The target was a gamma-butyrobetaine hydroxylase-like domain-containing protein from Ferrovibrio sp.: MLLAMAAAAVQPDFSGADAPDEIILGDDGRRLELRFPDDAGLAVDADTLRAACRCAWCTKAKVEGAFPGGFSGLRITQIRPIGTYAVNLHFSDGHDRGVFPWSYLRQIAAPGG

The starting binder was an antibody Fv, numbered sequentially along each chain: VH: QVQLVQSGAEVKKPGSSVKVSCKASGGISSSYMFSWVRQAPGQGLEWMGWILSGLDTVNYAQKFQGRVIITADESSNTAYMELNSLKSEDTAVYYCAKDSVESPGVIIIPLFPPFSIWGQGTMVTVSS VL: DIVLTQTPLSLPVSLGDQASISCRSSQSLLHSNGSTYLHWYLQKPGQSPKLLIYKVSNRASGVPDRFSGSGSGTDFTLKISRVEAEDLGVYFCSQAYSWEEITFGAGTKLELK

This is the structural model for those sequences.
């Protein structure tokens, strides 16, 4: 019950309402920044984004306790748009299945997140 | 300031292919977006697609899906547009274009870019 | 696809006139992030297009203040307060509401009477 409720609480909102003006890839692909129309910005490193991936494979690995305990030194190698509401991110470890809605990127980047 | 210099005019037969190049000067990051826009004689502008050159990410206008291939060579700051199965209605000036935003040591991907920098255009004539 | 309809297609003027060019979108260009991604270009004879106005009302670098843009939602206007000879050419509006399918209006030719 509690674990299922916690998993539901991390489900992202696919509204797309929070799209940035720009994506900035810094630190040789190790940091993703989002810039919004009123100059507000958020930043997240690639290792954190990789750890937050919720594709079917990563979700299964997390549920089964087989997900890696951490990531180190990853780079984002490809960014692909998904409609107007998300991006697909490819990582230097070869993982290419992650879809990150803008609302989820905001959630991942939030302090205390 | 960045300048975009395109390859020279081409005359092609129907059914063939053309590959137009666009070289950016001024220290452009390989991850900059290059867009391709064409203009048939006496007609308006038609967007064909873009590439994020260092990220190997492309997006094509629906009209050209399956006929256009956009690529880039990061080491030479050059983008390419190849249009296959040419028809007489593909006769046009082909432009490359991009946003002028640059920052050393970072890659900036505008999601809704205006095109502030344009190449000089490449005339492609398709005739039998 | 988002269709942009420009009126008029031809706008004869005398030097010193005010000029007004309309661009109407088949759907709202107001993005969920609060910005409107409607841009204007000028193409002088034998030249490449040049950016004039971005995001409805922001003049590009070097564009004189006699050019102004306005509008919201589906209806947009470019105004020239006093037409000069260097302003003659074809004006295009463009939408970048989504980076998946950028489109242009058919153009408005500003020409001498």
């Amino acid at each position: 019950m509690l674990l299922a409720m916690a998993a539901a609480a991390v489900q992202p909102d696919f509204s797309g309402a929070d799209a940035p003006d720009e994506i900035i890839l810094g630190d040789d692909g190790r940091r993703l920044e989002l810039r919004f129309p009123d100059d507000a910005g958020l930043a997240v490193d690639a290792d954190t984004l990789r750890a937050a991936c919720r594709c079917a494979w990563c979700t299964k690995a997390k549920v089964e306790g087989a997900f890696p305990g951490g990531f180190s030194g990853l780079r984002i190698t490809q960014i692909r748009p998904i409609g107007t509401y998300a991006v697909n991110l490819h990582f230097s470890d070869g993982h290419d299945r992650g879809v990150f809605p803008w609302s989820y990127l905001r959630q991942i980047a939030a302090p205390g997140g | 300031q960045v300048q975009l210099v395109q390859s020279g005019a081409e005359v092609k037969k129907p059914g063939s292919s053309v590959k137009v190049s666009c070289k950016a000067s001024g220290g452009i990051s390989s991850s900059y977006m290059f867009s391709w826009v064409r203009q048939a004689p006496g007609q308006g502008l038609e967007w064909m697609g873009w590439i994020l050159s260092g990220l190997d990410t492309v997006n094509y206008a629906q009209k050209f899906q399956g006929r256009v291939i956009i690529t880039a060579d990061e080491s030479s700051n050059t983008a390419y547009m190849e249009l296959n199965s040419l028809k007489s209605e593909d006769t046009a000036v082909y432009y490359c274009a991009k946003d002028s935003v640059e920052s050393p040591g970072v890659i900036i991907i505008p999601l809704f870019p205006p095109f502030s920098i344009w190449g000089q255009g490449t005339m492609v004539t398709v005739s039998s | 696809d988002i269709v942009l309809t420009q009126t008029p297609l031809s706008l004869p003027v005398s030097l010193g006139d005010q000029a007004s060019i309309s661009c109407r979108s088949s759907q709202s260009l107001l993005h969920s992030n609060g910005s409107t991604y409607l841009h204007w270009y000028l193409q002088k004879p034998g030249q490449s297009p040049k950016l004039l106005i971005y995001k409805v009302s922001n003049r590009a670098s070097g564009v004189p203040d006699r050019f102004s843009g306005s509008g919201s939602g589906t209806d947009f206007t470019l105004k020239i307060s006093r037409v000069e000879a260097e302003d003659l050419g074809v004006y295009f509006c463009s939408q970048a509401y989504s980076w998946e399918e950028i489109t242009f209006g058919a153009g408005t030719k500003l020409e001498l009477k």

The site comprised target strands 21–26 and 77–82, adjoining loops and helical Trp102. Heavy CDR-H3 paired with the first strand, CDR-H2 met the second, and the light chain lay around Ala17, Asp21 and Pro81. All structures and binding effects were computed, not measured. Below, residues labelled heavy or light are the antibody's, and the rest are the target's.

Trial 1, heavy L55S/light N33V, was predicted to impair binding severely. Heavy Leu55 had covered Thr77, Gln78 and Ile79, while light Asn33 hydrogen-bonded to the Ala17 and Ala19 backbones. The variant could not be placed reliably, perhaps because serine offers little nonpolar surface and valine has no side-chain hydrogen bonds.

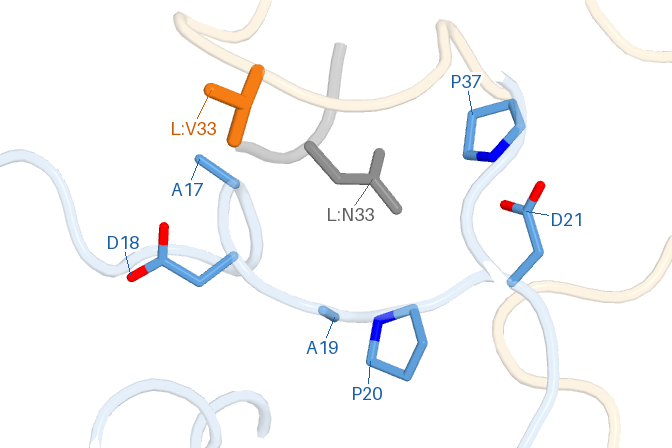
Light N33V near target Ala17, Ala19 and Pro37, with the old side chain gray, the new one orange and target residues blue. The close-ups each come from a single predicted structure, whose polar contacts are dashed; the description keeps to bonds found in a majority of the models.

In trial 2, heavy P110L/L111H was predicted to impair binding sharply. In CDR-H3, heavy Pro110 had only grazed Asp21 and Glu22, but heavy Leu111 nestled among Pro20, Asp21, Ile23 and Trp102. No dependable complex emerged. A polar ring may suit that largely hydrophobic pocket poorly, although removing proline could also have altered the loop.

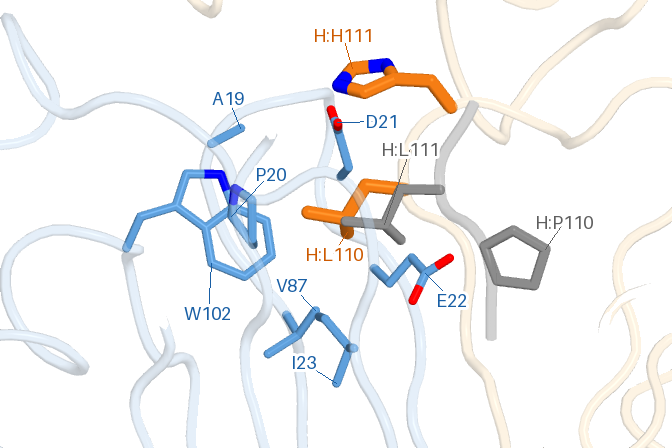
Heavy L111H and P110L beside target Pro20, Asp21, Ile23 and Trp102.

Trial 3 combined heavy I107D with light E100L and brought a large predicted loss of binding. Heavy Ile107 had rested against Leu25 and paired with its backbone, whereas light Glu100 skimmed Pro81 to Gly83. The new arrangement was uncertain, but placing a carboxylate against leucine was plausibly costly.

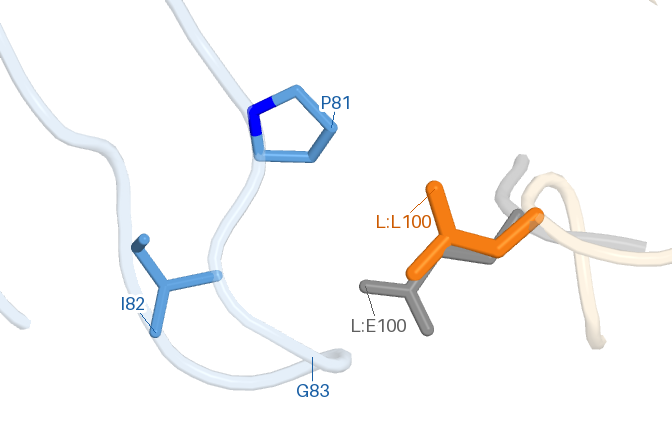
Light E100L, overlaid on the earlier design's pose, near target Pro81, Ile82 and Gly83.

Heavy I109Y/F112Y, in trial 4, was predicted to impair binding. Heavy Tyr109 kept the backbone hydrogen bond to Ile23, but its side chain met Leu25 and Ile79 instead of Ile23. Heavy residue 112 remained peripheral. An aromatic ring may have fitted less well between the target strands than an aliphatic group.

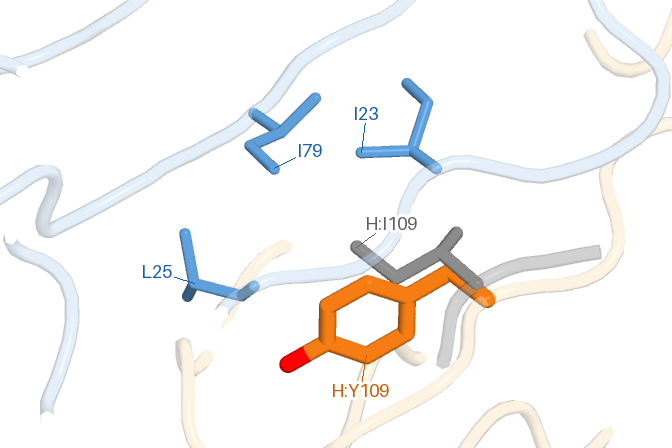
Heavy I109Y among target Ile23, Leu25 and Ile79.

For trial 5, heavy I108K/I109K with light W99L, predicted binding fell steeply. The heavy isoleucines had contacted Glu22, Ile23 and Ile24, and light Trp99 in CDR-L3 had leaned on Pro81. The modelling gave no trustworthy placement. Any attraction of lysine to Glu22 was probably outweighed by lost nonpolar contact.

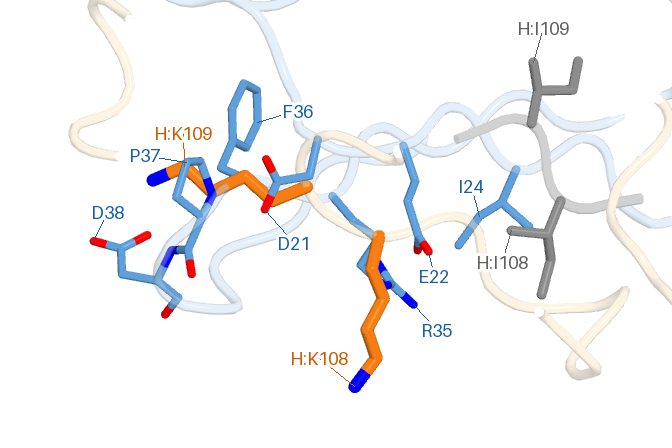
Heavy I109K and I108K, overlaid on the earlier design's pose, near target Asp21, Glu22 and Ile24.

Trial 6, heavy I108T/F112H, was predicted to improve binding and became the running best. Heavy Thr108 retained contact with Glu22 but gave up Ile24, and heavy His112, like the phenylalanine, only brushed Pro20 and Asp21. The contacts did not explain the gain. Threonine keeps isoleucine's strand-favoring branched shape and may better suit an acidic neighbor, but neither mutation was tested alone.

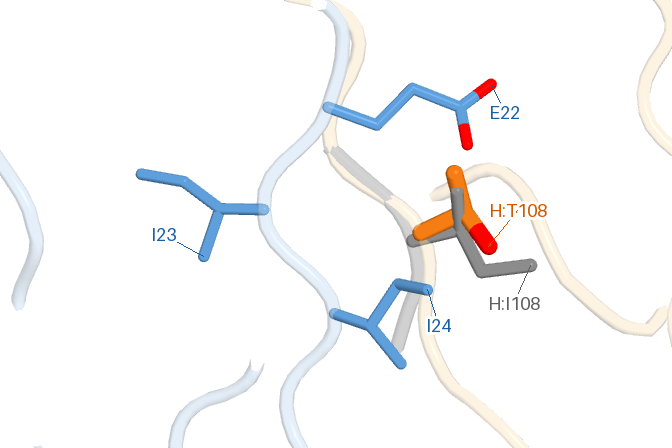
Heavy I108T beside target Glu22, Ile23 and Ile24.

In trial 7, heavy T108L/P110A with light Y37R was predicted to impair binding greatly. Heavy Thr108 had lain against Glu22, heavy Pro110 had made little contact, and light Tyr37 had hydrogen-bonded to Asp21. The resulting complex was unreliable. Arginine might not have reproduced tyrosine's bond despite its favorable charge, or the heavy mutations might have loosened CDR-H3.

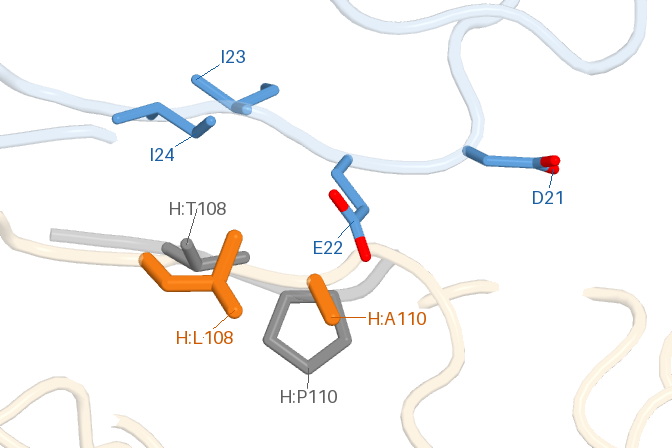
Heavy T108L and P110A along target Asp21 to Ile24.

Trial 8 introduced heavy W50F/L55K and light S98Y, which were predicted to impair binding. The smaller heavy Phe50 lost Pro81, and heavy Lys55 merely grazed Thr77 where leucine had touched Leu25 and Ile79. Light Glu100 also lost its hydrogen bond to the Gly83 backbone. New contacts, including light Tyr98 against Thr84, apparently did not compensate.

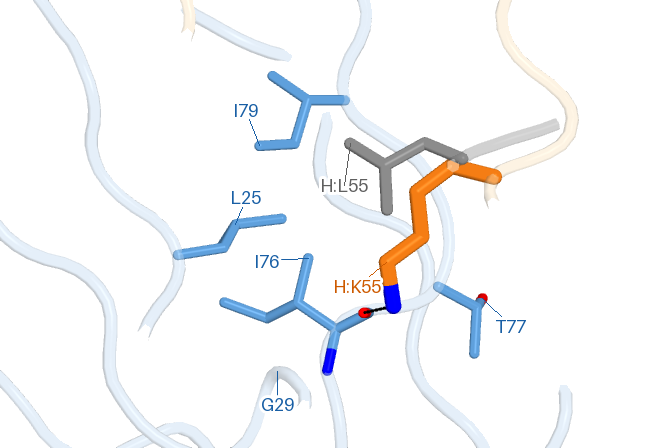
Heavy L55K near target Leu25, Thr77 and Ile79.

Heavy V106L/L111F, in trial 9, caused a marked drop in predicted binding. Heavy Val106 had touched Ile24, and heavy Leu111 had occupied the pocket by Trp102. Both replacements were larger and no credible complex formed, suggesting crowding at one or both positions.

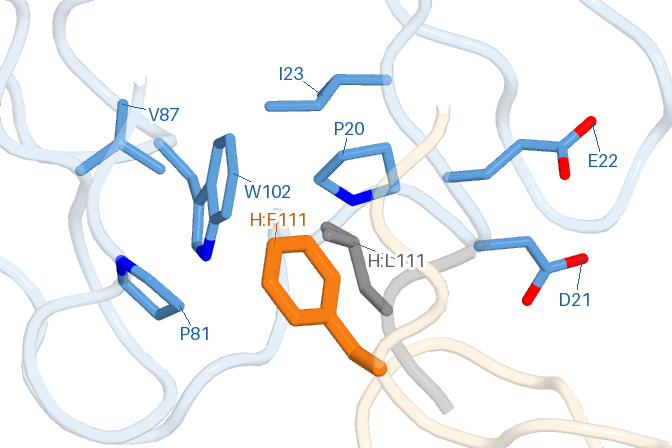
Heavy L111F among target Pro20, Ile23, Pro81 and Trp102.

Trial 10 paired heavy L111F with light S98K and was predicted to impair binding severely. Light Ser98 had been at the fringe, near Gly83 and Thr84. The placement was again uncertain, which pointed toward the shared heavy Phe111 without clearing its partners.

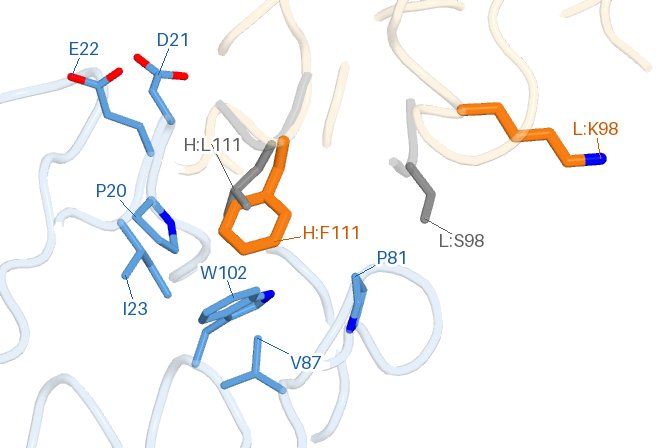
Heavy L111F and light S98K, with target Pro20, Asp21, Ile23 and Trp102.

In trial 11, heavy T57K/light W99A was predicted to impair binding. Heavy Lys57 lost threonine's hydrogen bond to the Ile79 backbone and only skimmed the like-charged Arg80. Light Ala99 no longer reached Pro81, and heavy Trp50 and light Glu100 lost that contact too. Uncovering Pro81 probably contributed.

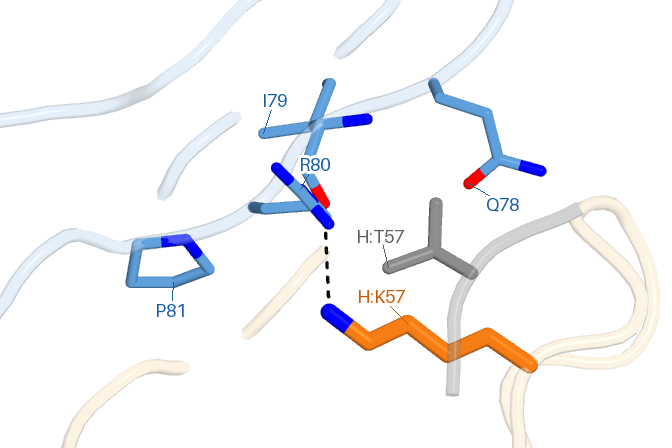
Heavy T57K near target Gln78, Ile79 and Arg80.

Trial 12, heavy M33Q/I109L with light S32G, was predicted to improve binding and replaced the running best. Heavy residue 33 had no stable target contact before or after, and heavy Leu109 kept the backbone bond to Ile23 while losing side-chain contact there. Light Gly32 remained marginal, but its neighbors engaged further: light His31 touched Gly16, and light Asn33 bonded to that residue's backbone. Glycine may have let CDR-L1 settle closer, though its effect was not isolated.

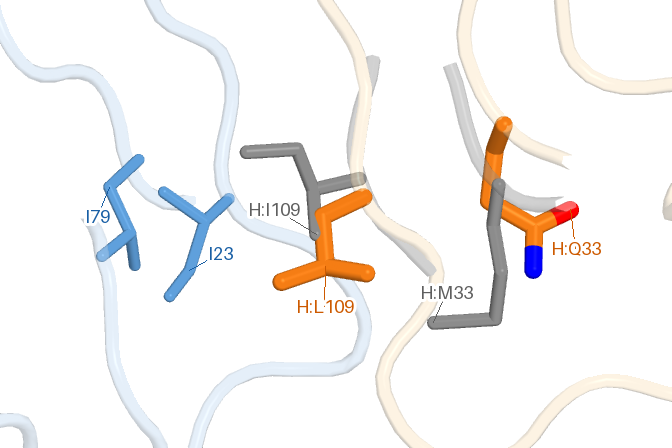
Heavy I109L and M33Q, with target Ile23 and Ile79.

With heavy L109F/L111F in trial 13, predicted binding deteriorated greatly. Both leucines had paired with the target backbone, at Ile23 and Asp21 respectively. The variant found no convincing position, consistent with the earlier trials that put rings on this face of CDR-H3.

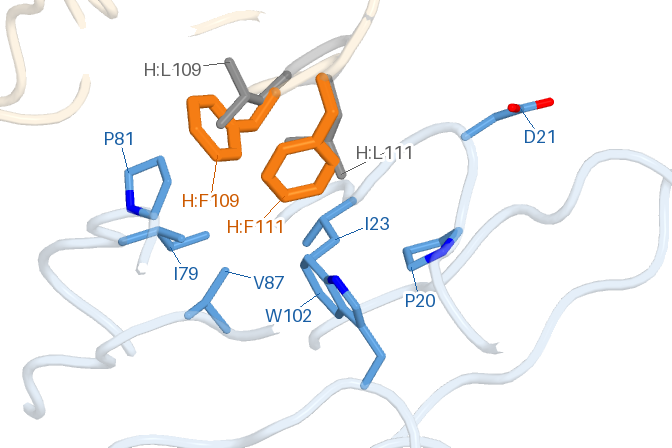
Heavy L111F and L109F near target Ile23, Ile79, Pro81 and Trp102.

Trial 14, heavy D56G/P110T, was predicted to improve binding and was retained. Both positions kept only slight contacts, heavy Gly56 with Gln78 and heavy Thr110 with Asp21 and Glu22. Nearby, heavy Leu55 gained contact with Gln78, heavy Thr57 hydrogen-bonded to it, and heavy Thr108 reached Ile24. The benefit was probably indirect, through relaxation of either loop.

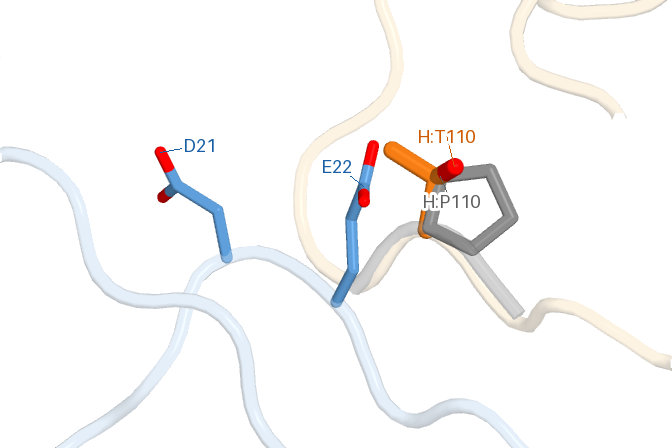
Heavy P110T beside target Asp21 and Glu22.

The overall best design carried heavy M33Q/D56G/I108T/I109L/P110T/F112H and light S32G. It had a confidently modelled interface and was predicted to bind far better than the start: VH: QVQLVQSGAEVKKPGSSVKVSCKASGGISSSYQFSWVRQAPGQGLEWMGWILSGLGTVNYAQKFQGRVIITADESSNTAYMELNSLKSEDTAVYYCAKDSVESPGVITLTLHPPFSIWGQGTMVTVSS VL: DIVLTQTPLSLPVSLGDQASISCRSSQSLLHGNGSTYLHWYLQKPGQSPKLLIYKVSNRASGVPDRFSGSGSGTDFTLKISRVEAEDLGVYFCSQAYSWEEITFGAGTKLELK

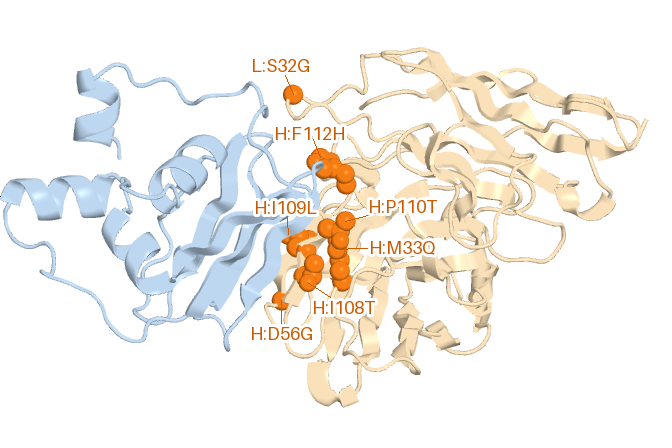
The final complex, with the target pale blue, the binder pale orange and side chains that differ from the start as orange spheres.

Although mutations were only tested in combination, the predictions favored a CDR-H3 paired with the backbone of Asp21, Ile23 and Leu25, presenting aliphatic side chains at heavy 106, 107, 109 and 111. Leucine suited heavy 109 and the Trp102 pocket at heavy 111, and threonine suited heavy 108 beside Glu22. Along the second strand, they favored hydrophobic heavy Leu55, hydrogen-bonding heavy Thr57 and light Trp99 over Pro81. Polar light Asn33 bonded to the target's loop backbone, while light Tyr37 and Lys55 held Asp21 through a hydrogen bond and a salt bridge. Glycine at heavy 56 and light 32 accompanied closer contacts by their neighbors. The predictions argued against rings at heavy 109 or 111, charges at heavy 55, 57 or 107–109, and smaller replacements for heavy Trp50 or light Trp99.